# A nanobody against a RelE/ParE family toxin: design review

The site on this target, a type II toxin-antitoxin system RelE/ParE family toxin from Bacteroidota, posed a problem of mixed chemistry. Its helices carried lysines and glutamates side by side, with nonpolar residues among them, and a neighbouring strand offered backbone groups for hydrogen bonding. A binder had to cover the nonpolar surface while accommodating charges of both signs.

Target sequence: MDDLIEVKWTERSLSNAQDIKEYIRVKFTKKEVRKFENLLKQFETTVSNFPTLYPESENQKPLRRAVIHKHTTVYYIFKENAVTVIAMKDNRKLKPKG

Starting nanobody: QVQLQESGGGLVQPGGSLRLSCAASGFTSRILTSYWVRQAPGEGREWVSVIQWRSPPTYYADSVKGRFTIARDNVKNTLYLLMDSLKSDDTAVYYCAAAEHIYLETEYFDHWGQGTQVTVSS

Modelled complex:
Amino acid sequence: MDDLIEVKWTERSLSNAQDIKEYIRVKFTKKEVRKFENLLKQFETTVSNFPTLYPESENQKPLRRAVIHKHTTVYYIFKENAVTVIAMKDNRKLKPKG
Amino acid sequence: QVQLQESGGGLVQPGGSLRLSCAASGFTSRILTSYWVRQAPGEGREWVSVIQWRSPPTYYADSVKGRFTIARDNVKNTLYLLMDSLKSDDTAVYYCAAAEHIYLETEYFDHWGQGTQVTVSS
Repeated sequence: MDDLIEVKWTERSLSNAQDIKEYIRVKFTKKEVRKFENLLKQFETTVSNFPTLYPESENQKPLRRAVIHKHTTVYYIFKENAVTVIAMKDNRKLKPKG
Repeated sequence: QVQLQESGGGLVQPGGSLRLSCAASGFTSRILTSYWVRQAPGEGREWVSVIQWRSPPTYYADSVKGRFTIARDNVKNTLYLLMDSLKSDDTAVYYCAAAEHIYLETEYFDHWGQGTQVTVSS
């Protein structure tokens, strides 16, 4: 319990998360923003206990890819006993042309 | 039981500088994220800056970027906010806050100080 792995966020990954949260806030409701916050909490808890739970990308080792929700993917590495979140993407932010 | 105590607020002229301090006690290995938050009269709380344990600062709000600097002294268990080039828009109660996880909305932050008033006026 007290052996949790430190989870760090780069400036880019935190900016990605903020952008996704703002997209959700504008397009949906406060309830969906709360769900997004809970997904981040759950992700941090999961990887702090099980940093290698999510698989490495075959093409981009040592990058690991965690699909934390239908539309939301977190990219991180586990090295030197720490998890570093590199990026986060959300499929819903892609705008259709028309 | 985490306790946070802000100090260093006051009245300052536009263009001036202040250093806020937040003395922290009762931190566990689980308190990994520290924030500065401000609330202007009649406004909601605005997340100003964040720093994670032993990491470089990871966020500044656009409204303060380049003017404010967050820092942590882990020996003294003290969080600082260095505020330069202050503007009347910076007038607010400033809070320090802490959490066991990264949160993006202030309503989810786990621990709060009592706040310190910063007033920027001619």

Every structure and effect reported here was computed by a predictive model, not measured. Residues are numbered sequentially along each chain, without an antibody numbering scheme. Each mutant was compared with its parent, the best design at that point.

## CDR3 against the helices

L104Y replaced the binder's Leu104, which lay against target Ala17, Gln18, Lys21, Phe36, Glu37 and Leu40. With this mutation, the binder was predicted to hold the target far less firmly, and leucine stayed. No reliable pose emerged, but the larger ring probably did not fit between the helices.

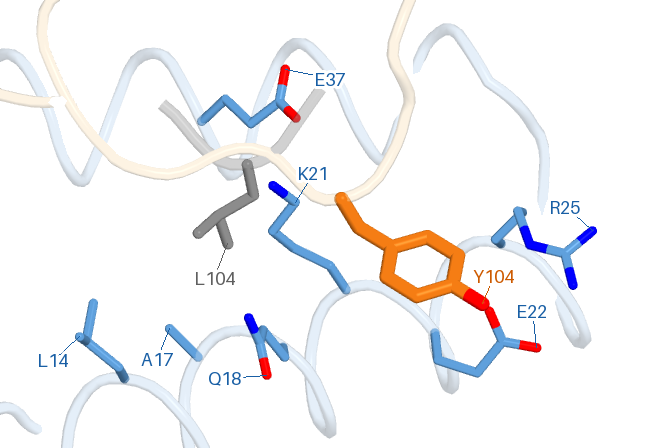
L104Y near target Ala17, Gln18, Lys21 and Glu37, with the old side chain gray, the new one orange and target residues blue. In every panel, a dashed line is a polar contact in that particular model; the text follows the consensus of the predictions, so the two can differ.

## CDR1, CDR2 and the strand side of the site

L32R changed a CDR1 leucine that had no consistent contact with the target. The predicted effect on binding was positive, and the mutant became the parent. Arg32 found no steady partner either, but binder Trp53 and Ser55 gained contacts along target Val7 and Lys8, while binder Leu104 left target Phe36. The benefit may have been indirect.

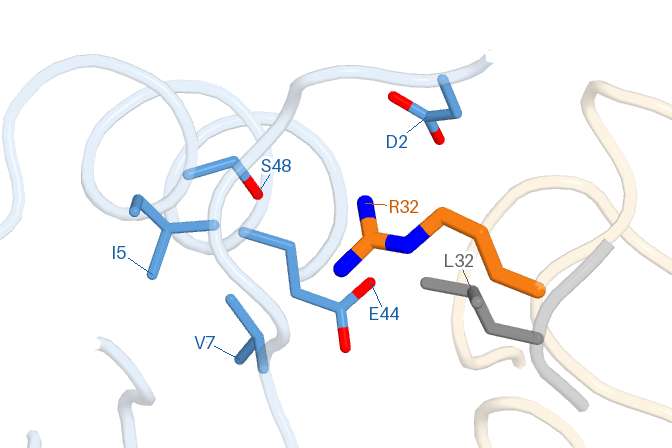
L32R with target Ile5, Val7 and Glu44.

P56G removed a CDR2 proline whose backbone hydrogen-bonded to target Lys8. The prediction was enhanced binding, and the mutation was carried forward. Gly56 only grazed that lysine and binder Ser55 lost its bonds to it, while binder Trp53 shifted its packing from target Lys8 to Val7. A freer backbone probably let the loop settle differently.

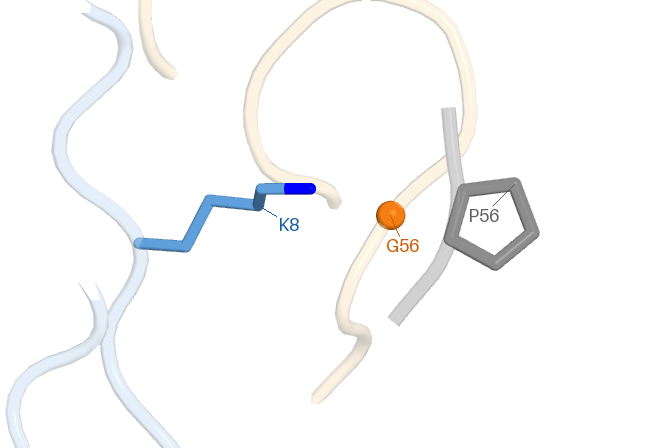
P56G beside target Lys8.

G56D put an acid in place of that glycine, with its marginal contact to target Lys8. It pushed predicted binding downward and was dropped. Asp56 had no lasting partner, binder Trp53 lost hold of target Val7, and binder Pro57 left target Lys8. The loop may have needed a conformation that glycine adopts more easily.

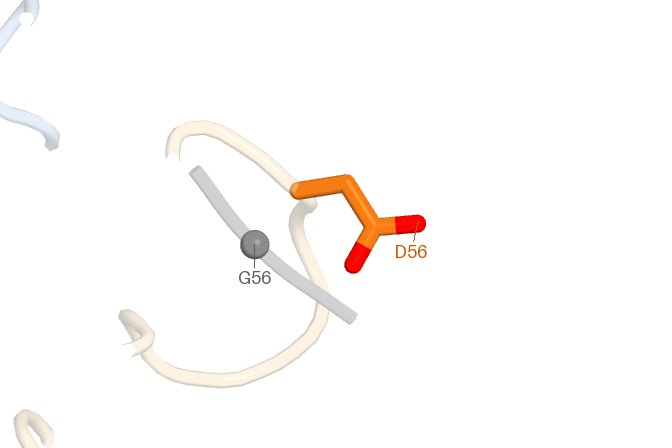
G56D, with no target residue near enough to draw.

Y59H altered binder Tyr59, which rested on target Glu11 and Leu14 and hydrogen-bonded to Gln18. Versus the parent, the mutant was predicted to bind about equally well, so tyrosine stayed. His59 kept the packing without the hydrogen bond, suggesting that the bond contributed little.

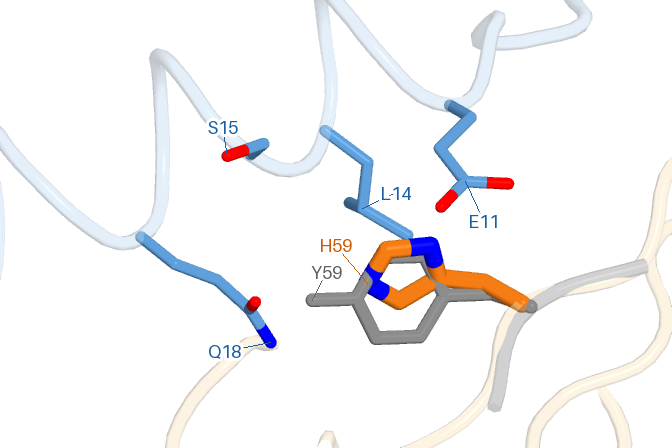
Y59H with target Glu11, Leu14 and Gln18.

Y59F removed only the hydroxyl from the same tyrosine, the partner of target Gln18. The modelled binder held the target about as firmly, and the parent was unchanged. Phe59 touched target Trp9, Thr10, Glu11 and Leu14. A ring seemed sufficient here, with or without a polar group.

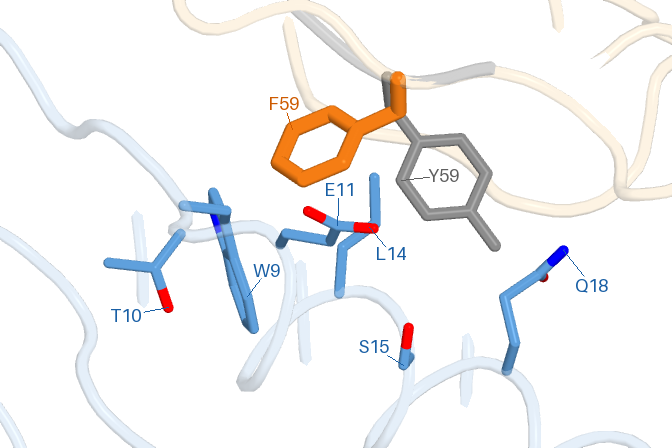
Y59F with target Trp9, Thr10, Glu11 and Leu14.

G56A added a methyl group to the binder glycine near target Lys8. The computed effect was negative, and glycine was retained. Ala56 made no stable contact, and binder Trp53 again lost target Val7, although binder Leu104 regained target Phe36. With proline, aspartate and alanine all behind glycine, backbone freedom was a likelier explanation than charge.

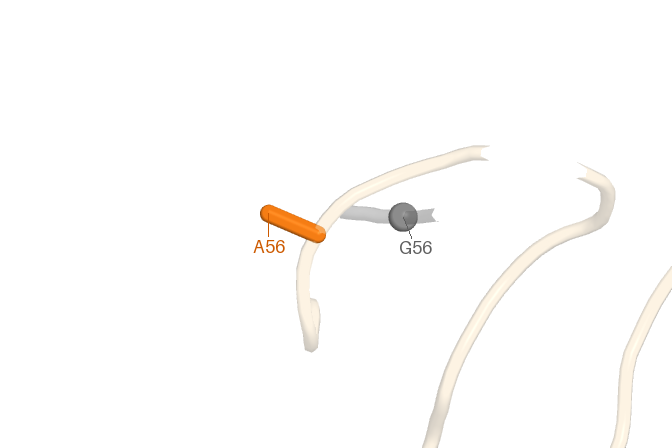
G56A, with no target residue within drawing range.

W53K replaced the binder tryptophan that lay along target Glu6 and Val7 and hydrogen-bonded to the Val7 backbone. The prediction was reduced binding, and the mutant was set aside. Lys53 did not engage the target, and binder Pro57 and Tyr59 lost packing. New contacts from binder Gln52 and Arg54 to the strand apparently could not make up for the missing ring.

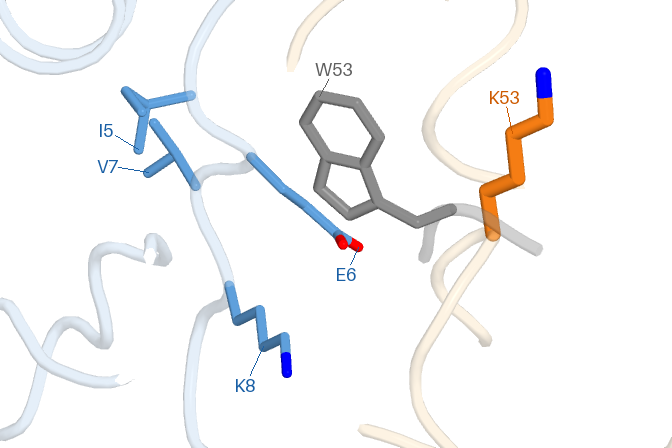
W53K along target Ile5, Glu6, Val7 and Lys8.

## The helical face and the region around target Trp9

Y108S shortened a CDR3 tyrosine that leaned on target Arg34 and Glu37. This moved predicted binding downward, so the parent stood. Ser108 hydrogen-bonded to target Glu37, but the ring's packing was gone, as was the salt bridge from binder Glu107 to target Lys30. Either loss may have contributed.

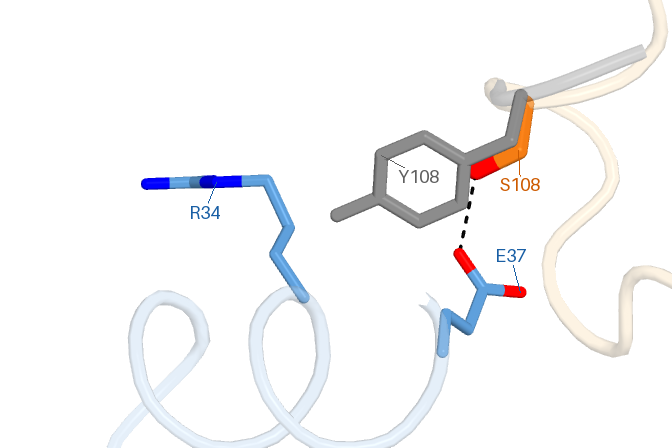
Y108S beside target Arg34 and Glu37.

Q52M replaced the CDR2 glutamine that touched target Trp9 and hydrogen-bonded to its backbone. Against the parent, the mutant was predicted to bind far worse and was rejected. Met52 contacted target Lys8, Trp9 and Leu14 but lacked the amide. Covering a backbone polar group without giving it a partner was probably costly.

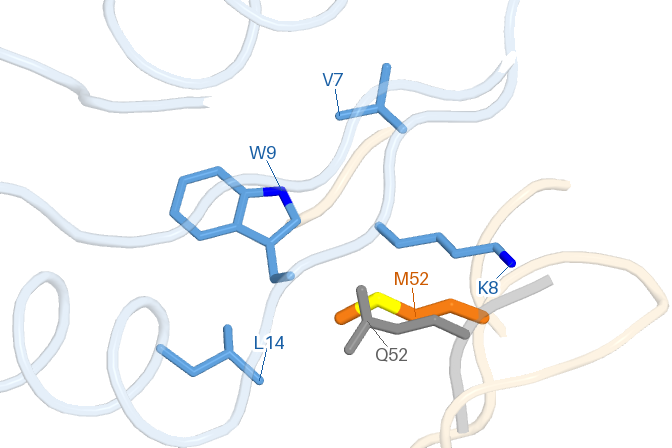
Q52M with target Lys8, Trp9 and Leu14.

I102Y enlarged a CDR3 isoleucine that nestled against target Trp9, Leu14 and Glu44, with a backbone hydrogen bond to Glu44. With tyrosine there, the binder was expected to hold the target far less firmly, and isoleucine stayed. The complex could not be modelled with confidence, so crowding was only a plausible explanation.

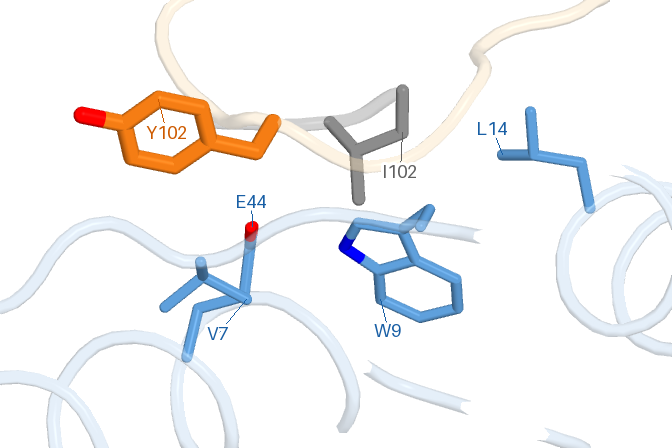
I102Y with target Val7, Trp9, Leu14 and Glu44.

Y103E put a carboxylate where binder Tyr103 had rested on target Glu37. The predicted effect was strongly negative, and the mutation was discarded. There was no dependable pose to inspect, though repulsion between the two glutamates was a reasonable inference.

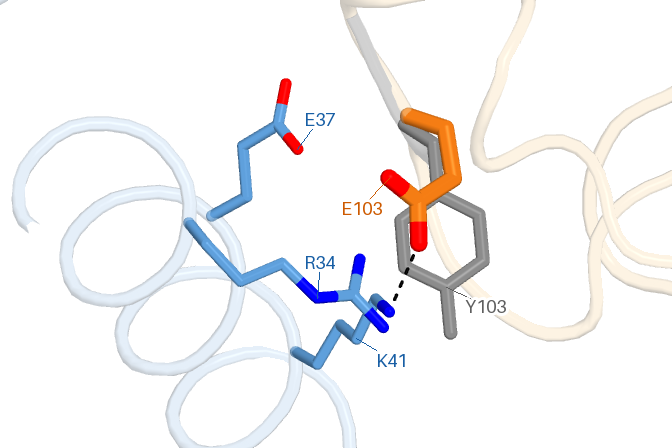
Y103E near target Arg34, Glu37 and Lys41.

L104H changed the binder leucine then touching target Ala17, Gln18, Lys21, Glu37 and Leu40. The prediction was greatly reduced binding, and the parent was kept. As with tyrosine, the binder's placement was uncertain. Both results suggested that a rigid ring bearing polar atoms suited this space poorly.

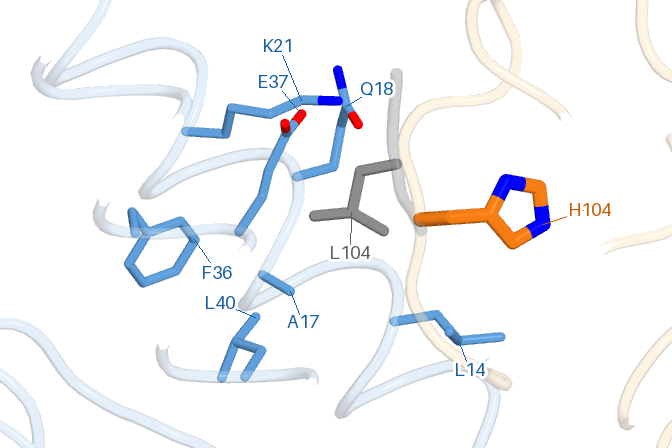
L104H among target Ala17, Gln18, Lys21, Glu37 and Leu40.

## The strand and the adjoining nonpolar patch

P57I replaced a CDR2 proline that sat against target Lys8. It pushed predicted binding upward, and this mutant became the parent. Ile57 reached target Thr10, binder Arg54 and Ser55 engaged target Glu6, and Ser55 also met target Lys8. Binder Trp53 gave up its strand contacts, so releasing the proline seemed to allow another way of gripping the strand.

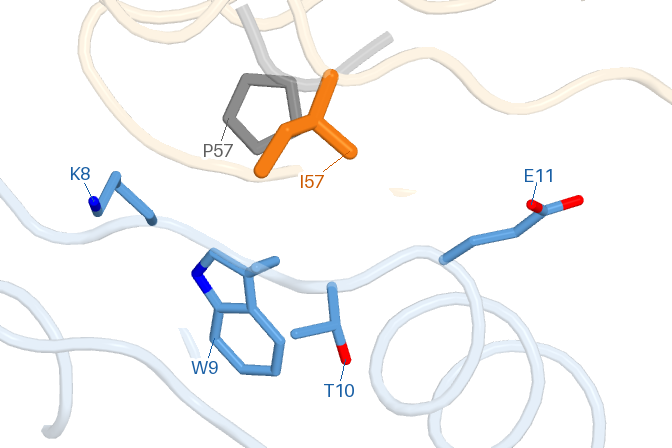
P57I along target Lys8, Trp9, Thr10 and Glu11.

I102Y was tried again in this new parent, where the isoleucine still met target Trp9, Leu14 and Glu44. Versus that parent, it was predicted to bind far worse and was dropped. Again no trustworthy pose resulted, suggesting that the CDR2 rearrangement had made no room for tyrosine.

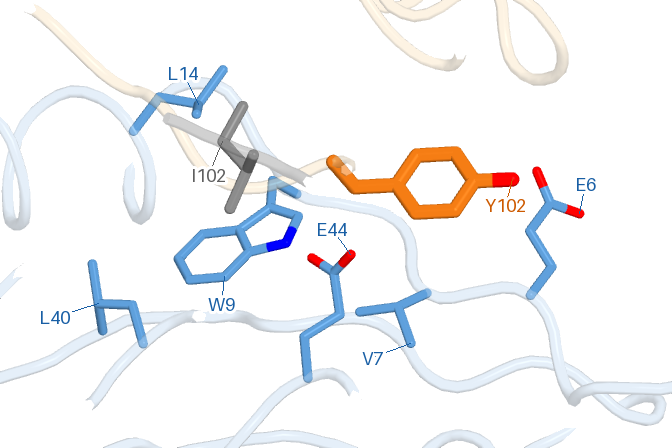
I102Y with target Trp9, Leu14, Leu40 and Glu44.

Q52W put an indole in place of the binder amide bonded to the backbone of target Trp9. The modelled binder held the target far less firmly, and glutamine stayed. Like methionine, Trp52 touched target Lys8, Trp9 and Leu14 without making that bond. Added nonpolar contact appeared to be no substitute for it.

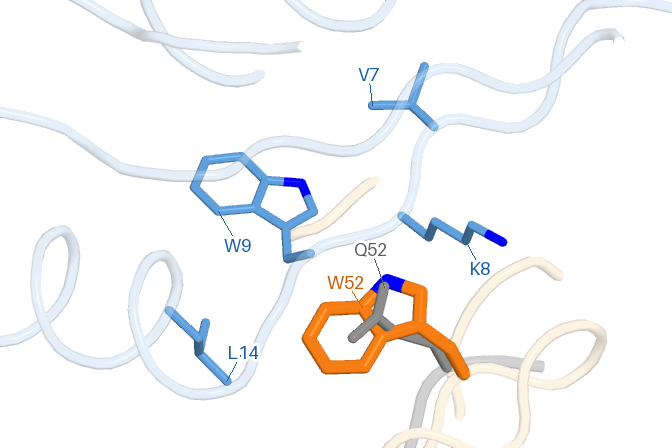
Q52W with target Val7, Lys8, Trp9 and Leu14.

## CDR3 along target Glu37 and Glu44

Y103S removed the binder ring that now lay across target Glu37 and Lys41. The computed effect was roughly neutral, and tyrosine was kept. Ser103 hydrogen-bonded to target Glu37, while binder His101 lost its bond to target Glu44 and binder Leu104 lost some packing. The ring thus seemed dispensable, which pointed to charge as the trouble with glutamate.

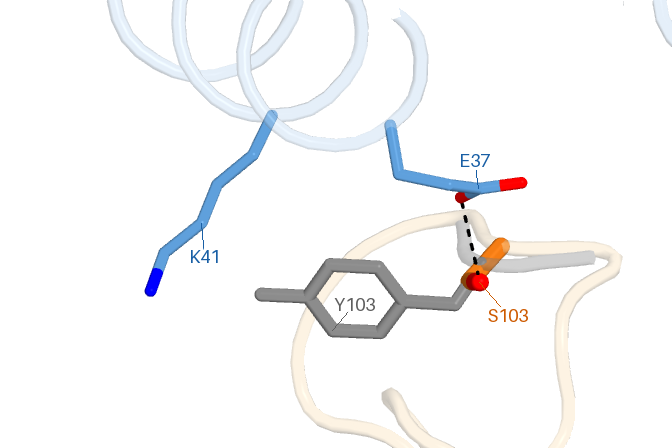
Y103S beside target Glu37 and Lys41.

I102L moved the branch point of the binder side chain touching target Trp9, Leu14 and Glu44. The prediction was little change in binding, and the parent stood. Leu102 no longer packed against target Glu44 but kept the backbone bond to it and both nonpolar partners. Size and aliphatic character probably mattered more than exact shape.

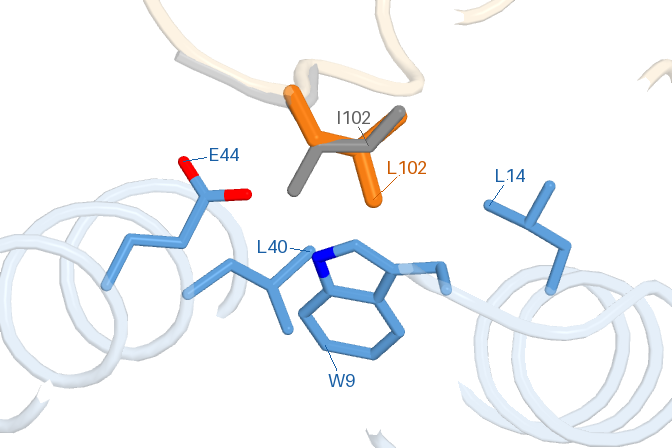
I102L with target Trp9, Leu14, Leu40 and Glu44.

Y108N put an amide in place of the binder tyrosine resting on target Arg34 and Glu37. It moved predicted binding upward and was adopted. Asn108 hydrogen-bonded to target Glu37, and a close approach between the negative charges of that residue and binder Glu105 disappeared. That relief may have helped. Serine had also bonded to target Glu37 in an earlier parent yet fared worse, so the bond alone did not explain the gain.

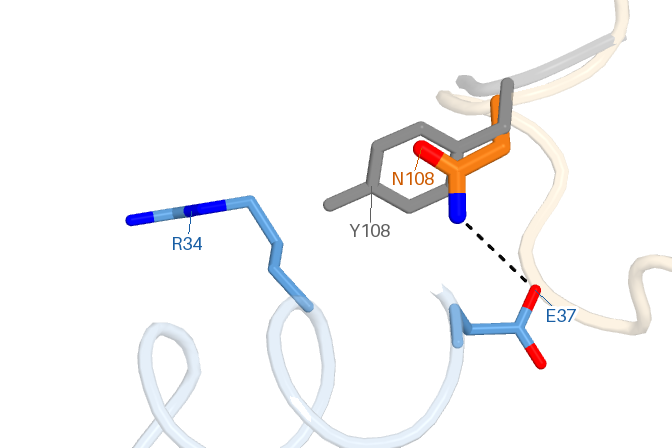
Y108N beside target Arg34 and Glu37.

## The whole interface

The best design carried L32R, P56G, P57I and Y108N. It was predicted to bind far better than the starting nanobody, and its interface was modelled with confidence.

Final sequence: QVQLQESGGGLVQPGGSLRLSCAASGFTSRIRTSYWVRQAPGEGREWVSVIQWRSGITYYADSVKGRFTIARDNVKNTLYLLMDSLKSDDTAVYYCAAAEHIYLETENFDHWGQGTQVTVSS

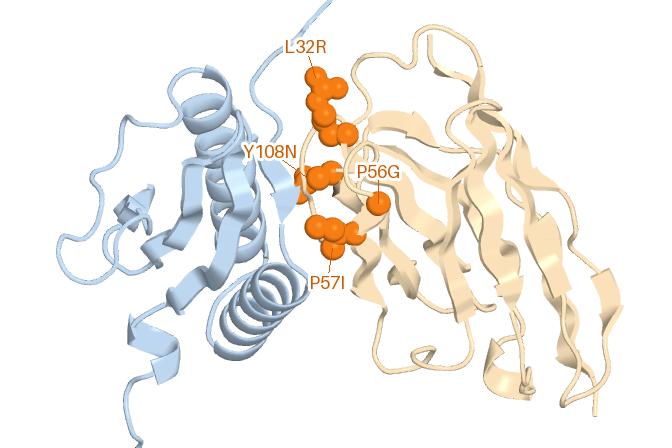
The final complex, with the target pale blue, the binder pale orange and side chains that differ from the start as orange spheres.

On the helices, the predictions favored medium-sized aliphatic side chains in CDR3: isoleucine or leucine at binder position 102, against target Trp9 and Leu14, and leucine at 104, against target Ala17, Gln18 and Lys21. Asparagine was preferred at binder position 108, while 103 accepted tyrosine or serine. Salt bridges ran from binder Glu105 to target Lys21 and Arg25, from binder Arg54 to target Glu6 and from binder Lys65 to target Glu11, though none of these residues was mutated.

Along the strand, the predictions favored glutamine at binder position 52 for its bond to the target backbone, with glycine at 56 and isoleucine at 57. Arginine at 32 helped without steady contact, and each ring tried at 59 served about equally. Tryptophan was preferred to lysine at 53, although that comparison preceded the loop's rearrangement by P57I.

The binder changes that the predictions most strongly disfavored were tyrosine at 102, tyrosine or histidine at 104, an acid at 103 beside target Glu37, and nonpolar bulk in place of the amide at 52.